Q: The target is a bacterial DUF4911 domain-containing protein, possibly just one domain of it: MPKASTKRYYRIDRREVHFLKFILEGYSGVAVMRTLDPQNGFVVLYVSPGCEKEVDMILSDLKGQIRIEKAELLEREGL
The starting binder is a nanobody, numbered sequentially along its chain: QVQLQESGGGLVQPGGSLRLSCAASGRTISDAILSWFRQAPGKEREFVAVAGRRPGLTFYADSVQGRFTVSRDDAKNTVYLQMNSLKPEDTAVYYCAILVVDRYDNEDKYWGQGTQVTVSA

This is the structural model for those sequences.
Amino acid sequence: MPKASTKRYYRIDRREVHFLKFILEGYSGVAVMRTLDPQNGFVVLYVSPGCEKEVDMILSDLKGQIRIEKAELLEREGL
Amino acid sequence: QVQLQESGGGLVQPGGSLRLSCAASGRTISDAILSWFRQAPGKEREFVAVAGRRPGLTFYADSVQGRFTVSRDDAKNTVYLQMNSLKPEDTAVYYCAILVVDRYDNEDKYWGQGTQVTVSA
């Protein structure tokens, strides 16, 4: 786990998990995404320190095209 | 097995336009995520544009939003990048990349050899 990274949990359309992962990987070093449940589209983002605004912008730009919801239950469980 | 061939690069004046093409062989692109990256001298490769598998699903880097358009022609097995209002900072080698996801969620990524775009007065 990178020092001081922030975990963020989301549910997204499972068919678009790889699309979002590809975008995040293309923005060198802003976040790493791990799929927690591929059938239901649950993912965790490990956001690099200082990159929170950039990740916010990426997700905000995508919300009109992809359903992206915070997964508050998974967040409380710390998965 | 999968090969990507970029074309359409060249020298253009600021404000000009270019259309890049990336022809794929060895696999159809109809179920692939299609993208463009670029790399300027001395810099790391950076994302430019991506087209998802769903019609109309696209995403662009902030630096090119509104000026560049990615598109696909699945019948010709080709992805395009229309670049308008070009600026000197767009000077780079442009690479086509495709991502194929199999039914087991495995990712296979393929890259082209690149085509040079130079924007200079």
How does it sit?

A: It lies across a helical face of the target, covering Phe19, Phe22 and Ile23 with its own Ile33 from CDR1, Val50, Leu57 and Phe59 from CDR2, Leu99 from CDR3, and framework residues. At the edges, binder Arg54 forms a salt bridge with target Glu16, and binder Glu107 with target Lys21. All structures and outcomes here are computed, with no affinity measurements behind them. Each variant is compared with the reference, the best design so far.

Q: Do I33Y and L57F sacrifice binding strength?

A: Yes, predicted strength drops. In the reference, binder Ile33 rests against target His18 and Phe19, while Leu57 fits among target Glu16, Phe19, Gln65 and Ile66. Aromatic rings at both positions might crowd Phe19, but the variant has no reliable pose to confirm that.

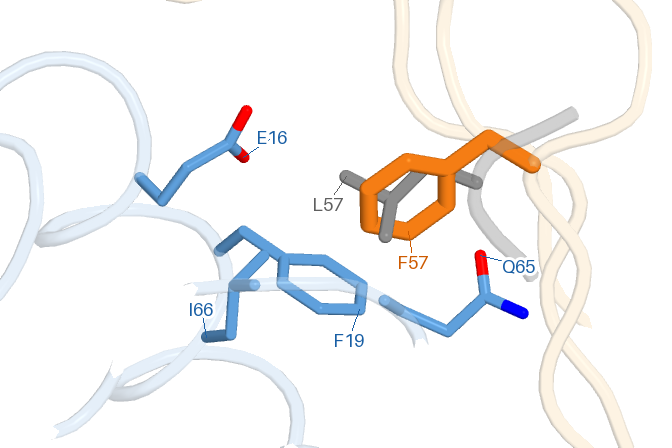
L57F beside target Glu16, Phe19, Gln65 and Ile66, with the old side chain gray, the new one orange and target residues blue. In every panel, a dashed line is a polar contact in that particular model; the text follows the consensus of the predictions, so the two can differ.

Q: Would F59L with E107I hurt how this binder sticks to the target?

A: Yes, the pair is predicted to hurt badly, and its placement is uncertain. Binder Phe59 spans target Ile23, Tyr27, Ile58, Asp61 and Leu62, a surface leucine may cover less well. Isoleucine cannot replace Glu107's hydrogen bond to target His18 or its salt bridge to Lys21. Either loss could matter.

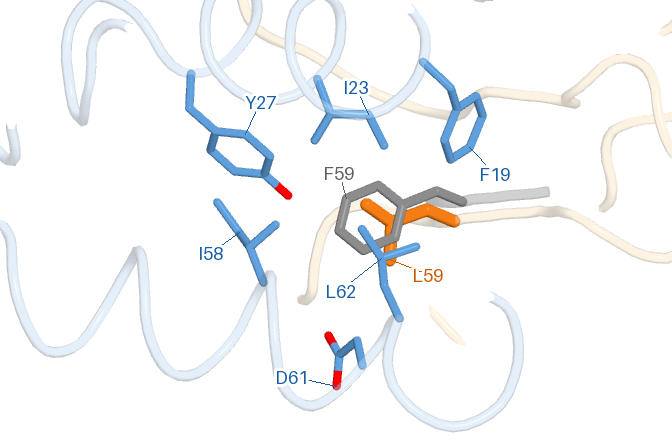
F59L with target Phe19, Ile23, Tyr27, Ile58, Asp61 and Leu62.

Q: Evaluate the effect of I33L and L57F on affinity.

A: Predicted affinity decreases sharply, again without a dependable pose. Leucine keeps the size and hydrophobicity of Ile33 but branches differently, which may matter against target His18 and Phe19. With Phe57 present in both variants, Leu33 fares worse than Tyr33, so bulk alone seems an insufficient explanation.

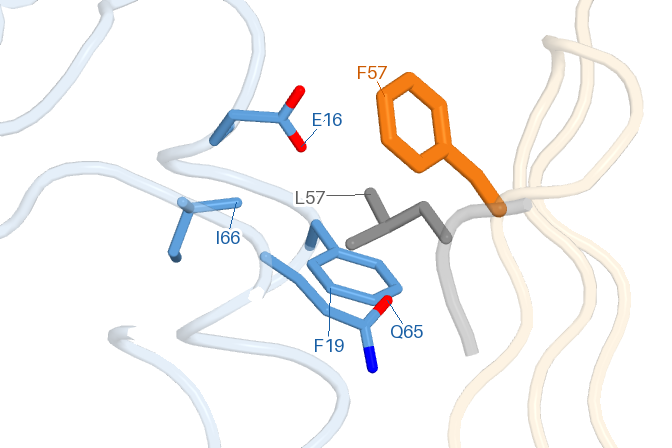
L57F among target Glu16, Phe19, Gln65 and Ile66.

Q: What do R54Y and T58L do to binding?

A: They greatly weaken predicted binding, leaving no clear arrangement. Binder Arg54 pairs with target Glu16 and hydrogen-bonds to the backbone of Gln65, and tyrosine lacks its charge. Thr58 binds Gln65 through its own backbone, which leucine could also do. That makes the arginine the likelier loss, though this is an inference.

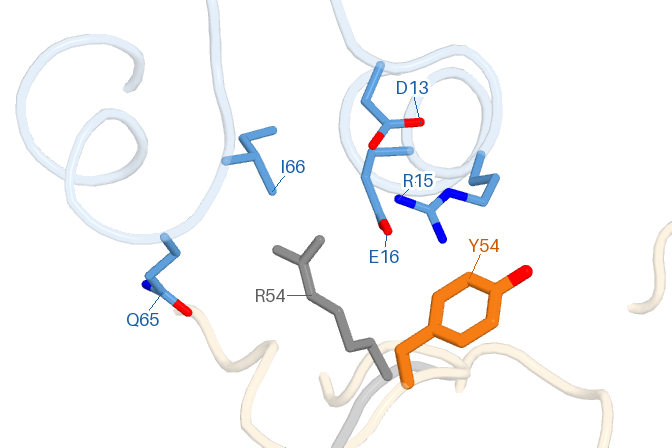
R54Y near target Asp13, Arg15, Glu16, Gln65 and Ile66.

Q: Do V50I and T58H cost binding strength?

A: No, predicted strength is about the same, and the reference stays. Ile50 touches target Phe19, Phe22 and Ile23 just as valine does, so this hydrophobic spot appears to have room for an extra carbon. His58 keeps the backbone hydrogen bond to target Gln65. Binder Lys109 gains a salt bridge with target Glu25, without evident benefit.

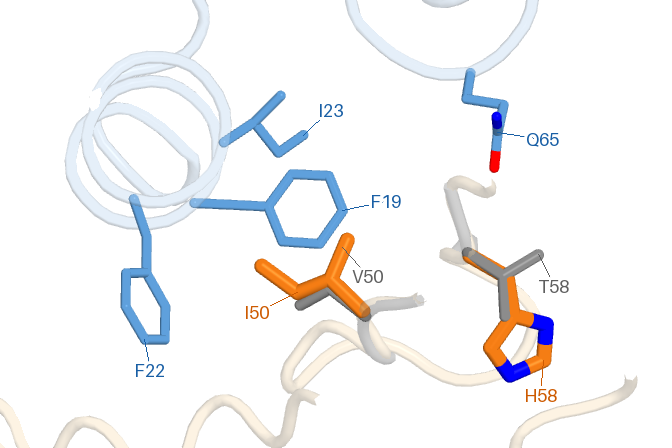
V50I and T58H with target Phe19, Phe22, Ile23 and Gln65.

Q: Would I33T plus V50T hurt the binder's hold?

A: Yes, a large loss is predicted, with no trustworthy pose. Both edits replace hydrocarbon with a hydroxyl-bearing side chain. Threonine has valine's shape, but at position 50 it would bring a polar group against target Phe19, Phe22 and Ile23, with little to bond to. That is a plausible cost, although the edits are not separated.

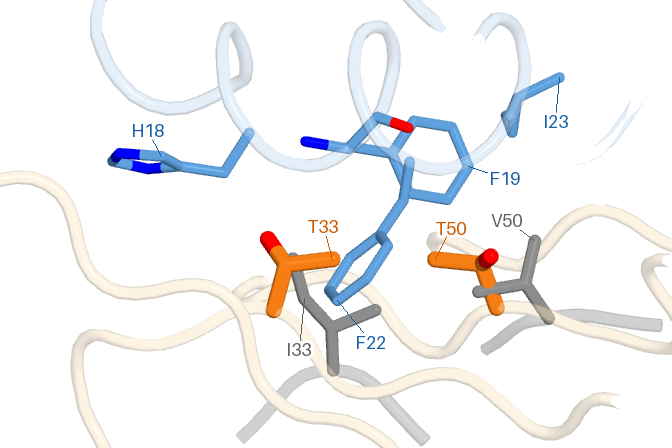
I33T and V50T facing target His18, Phe19, Phe22 and Ile23.

Q: How do G56Q and E107L affect affinity?

A: Computed affinity decreases, and the binder's position is unresolved. Binder Gly56 only grazes target Gln65, but replacing a glycine can strain a loop. Leucine, like isoleucine earlier, cannot make Glu107's polar links to target His18 and Lys21. Either edit might be responsible.

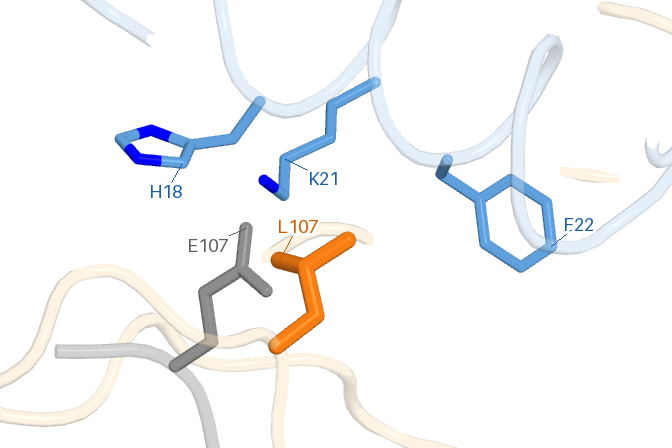
E107L beside target His18, Lys21 and Phe22.

Q: What does I33T with L57N do to binding?

A: It weakens binding severely in the prediction, and no convincing pose emerges. Asparagine is close to leucine in size, but its polar amide seems a poor match for target Phe19 and Ile66, which Leu57 covers. Thr33 again arrives with another edit, so its own effect remains unknown.

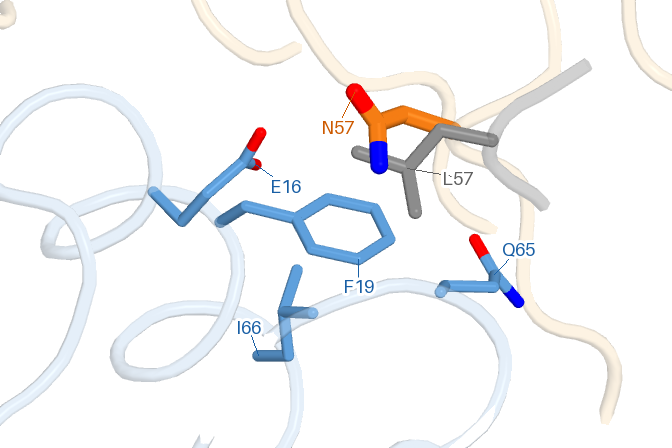
L57N amid target Glu16, Phe19, Gln65 and Ile66.

Q: Is binding strength sacrificed with I33F and D105P?

A: Yes, modelled strength falls. Phe33 keeps target His18 and Phe19 and reaches Phe22 too, but Pro105 loses the aspartate's hydrogen bond and packing with His18. Binder Glu107 also parts from target Lys21, and binder Lys109 from Phe22. Proline may reshape CDR3, or the larger ring may displace it; either way, the added aromatic contact does not compensate.

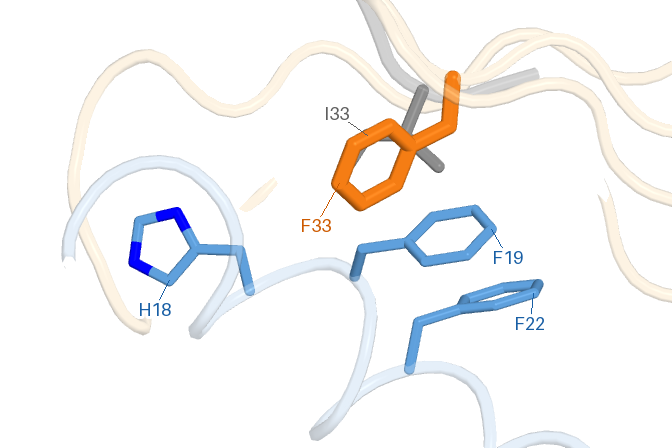
I33F against target His18, Phe19 and Phe22.

Q: Would T28S and E107D make the binder stick less well?

A: Yes, they are predicted to hurt. Binder position 28 has no lasting target contact before or after. Asp107 still binds target His18 but loses Lys21, presumably because it is a carbon shorter than glutamate. Binder Asp105 gains a salt bridge to target Arg14 and a backbone hydrogen bond to His18, apparently too little in return. Reach seems to matter as well as charge.

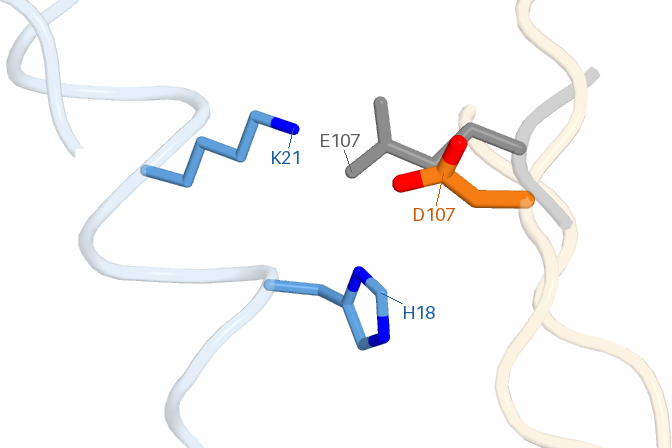
E107D with target His18 and Lys21.

Q: Evaluate the effect of I33T and R53Q on affinity.

A: Predicted affinity increases, and this variant becomes the reference. Thr33 touches target Phe22 as well as His18 and Phe19. Gln53 keeps the hydrogen bond to the backbone of target Arg15 and now lies against that residue, perhaps more easily without a positive charge of its own.

The interface also shifts. Binder Phe59 trades target Tyr27, Ile58 and Asp61 for Phe19, while binder Ala97 meets Phe22 and Leu99 meets His18. Neither edit can take sole credit, but Thr33's earlier poor showings evidently depend on its partners.

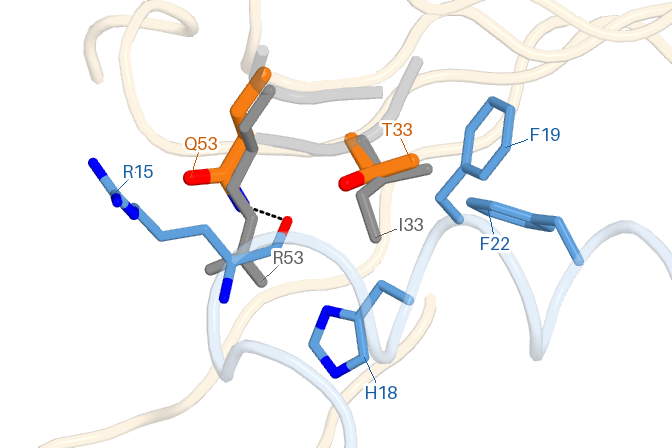
I33T and R53Q with target Arg15, His18, Phe19 and Phe22, the earlier binder superimposed on the variant's pose.

Q: What do F59V and D105L do to binding?

A: They weaken predicted binding greatly, with no credible pose. In this reference, binder Phe59 covers target Phe19, Ile23 and Leu62, and the much smaller valine would probably leave a gap. Asp105 now lies against target Pro38; leucine might pack there, but it also removes a charge from CDR3, so it could share the blame.

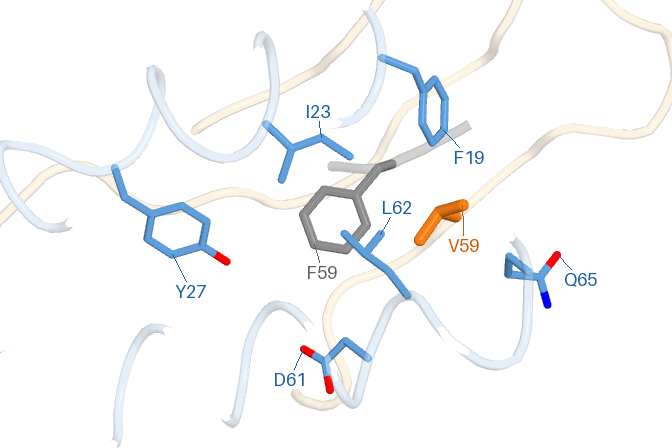
F59V with target Phe19, Ile23, Tyr27, Asp61, Leu62 and Gln65.

Q: Do Q53W and R54D give up binding strength?

A: Yes, a great deal by prediction, and the pose is undetermined. Tryptophan is much bulkier than the glutamine lying against target Arg15. Aspartate puts a negative charge where binder Arg54 pairs with the negative target Glu16, so attraction may turn into repulsion.

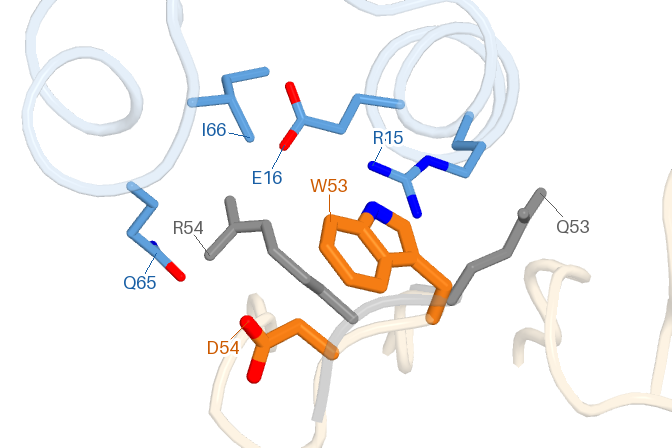
Q53W and R54D near target Arg15, Glu16, Gln65 and Ile66.

Q: Would T33A with L57F hurt binding?

A: Yes, it is expected to hurt. Ala33 keeps target His18 and Phe22 but no longer reaches Phe19. Phe57 retains target Glu16, Phe19 and Ile66 but loses Gln65. Binder Arg54 also loses its hydrogen bond to Gln65 and moves against the like-charged target Arg15. The ring may be pushing CDR2 out of place, which would fit the other Phe57 variants, though none isolates it.

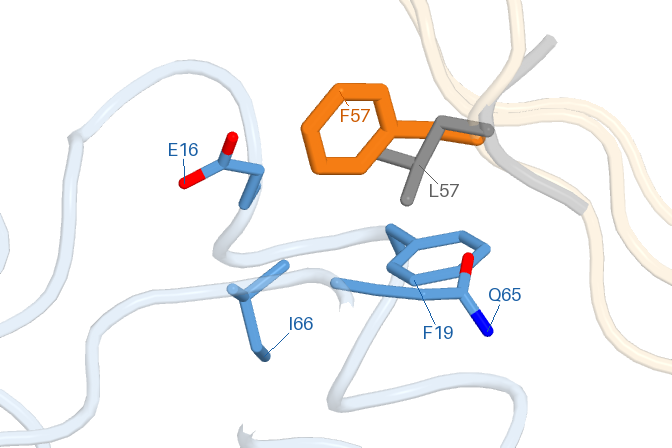
L57F alongside target Glu16, Phe19, Gln65 and Ile66.

Q: What is the effect of S35E and F59L on affinity?

A: Computed affinity drops steeply, without a settled pose. Binder Ser35 is a small residue against target Phe22, and glutamate would probably bury a charge beside that ring. Leu59 also offers less surface to target Phe19, Ile23 and Leu62. Every variant that shrinks Phe59 has fared badly, though always alongside another edit.

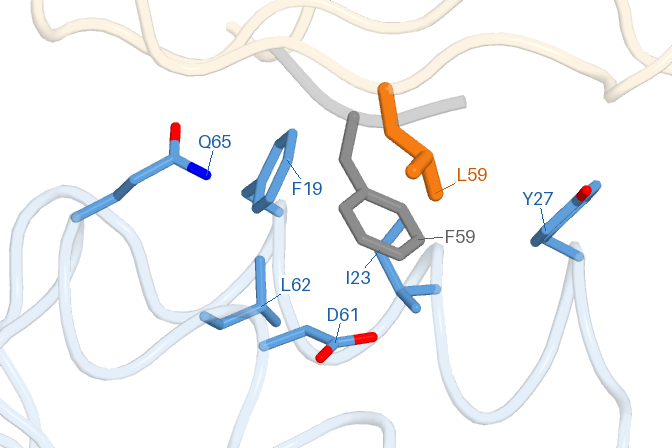
F59L near target Phe19, Ile23, Tyr27, Asp61, Leu62 and Gln65.

Q: What do V101R and D108E do to binding?

A: They strengthen predicted binding, and both carry forward into the new reference. Binder Val101 touches only target Pro38; arginine keeps that contact and extends to the strand residue Thr35, packing and hydrogen-bonding there. Binder Glu107 gives up its own bond to Thr35 and settles against target Lys21, while binder Lys109 leaves Phe22. Position 108 makes no stable target contact either way, so Arg101 is the likelier contributor, though an indirect effect of Glu108 is possible.

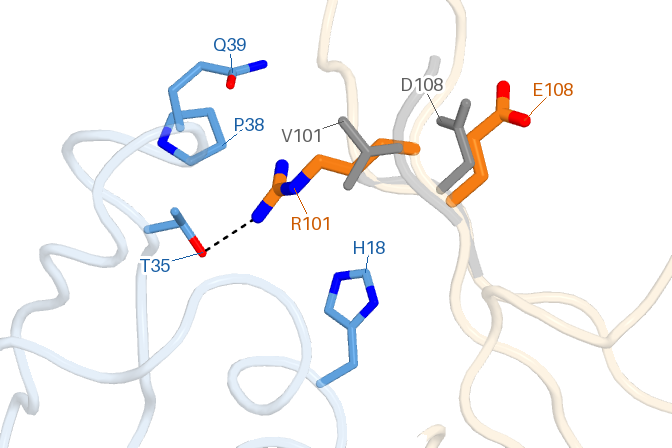
V101R and D108E with target His18, Thr35, Pro38 and Gln39.

Q: Do Q53R and R54S sacrifice binding strength?

A: Yes, predicted strength declines. Arg53 loses glutamine's hydrogen bond to the backbone of target Arg15 and brings like charges together, though its own backbone bonds to Glu16. Ser54 hydrogen-bonds to Glu16 but gives up the salt bridge and the link to Gln65. Farther away, binder Glu44 loses target Ser28, and Glu107 replaces Arg101 at target Thr35. The new hydrogen bonds apparently do not cover these losses.

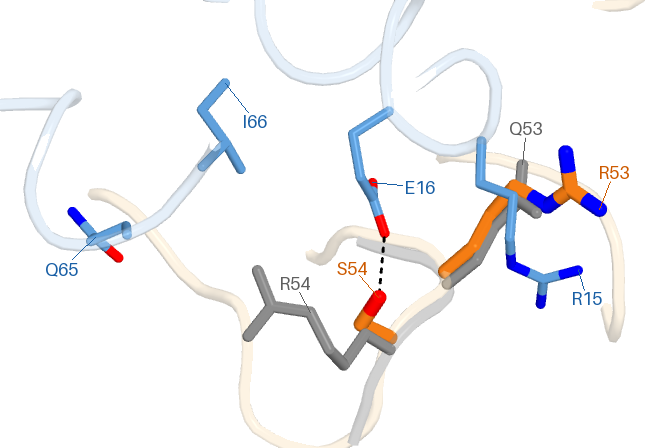
Q53R and R54S beside target Arg15, Glu16, Gln65 and Ile66.

Q: Which design comes out best overall?

A: The one carrying I33T, R53Q, V101R and D108E: QVQLQESGGGLVQPGGSLRLSCAASGRTISDATLSWFRQAPGKEREFVAVAGQRPGLTFYADSVQGRFTVSRDDAKNTVYLQMNSLKPEDTAVYYCAILVRDRYDNEEKYWGQGTQVTVSA
It is predicted to bind far better than the start, with moderate confidence in its interface.

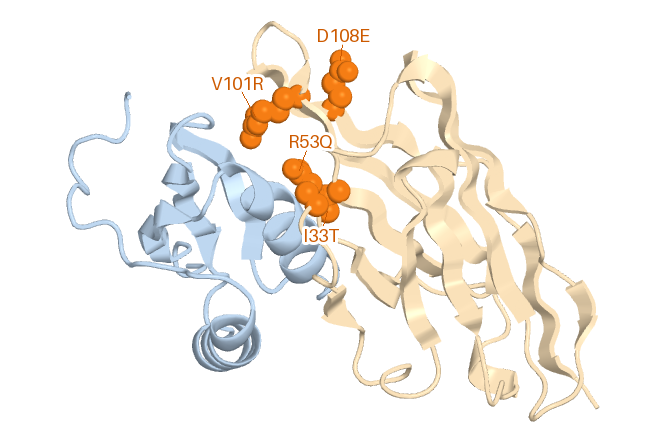
The whole final complex, with the target pale blue, the binder pale orange and side chains that differ from the start as orange spheres.

Q: What does this target want from a binder?

A: The predictions favor close, mostly hydrophobic coverage of target Phe19, Phe22 and Ile23. On the binder, that means valine or isoleucine at 50, leucine at 57 and 99, phenylalanine at 59, and small residues at 35 and 97. Threonine suits 33 when paired with Gln53, a neutral hydrogen-bonding neighbor for target Arg15.

Around that core, they favor long, charged side chains: binder Arg54 for target Glu16 and Gln65, Glu107 for His18 and Lys21, and Arg101 for Thr35 and Pro38. They argue against polar groups at 50 or 57, a charge at 35, rings at 53 or 57, a smaller residue at 59, losing the positive charge at 54, and shortening or neutralizing Glu107. Since the edits all come in pairs, each single-position preference remains an inference.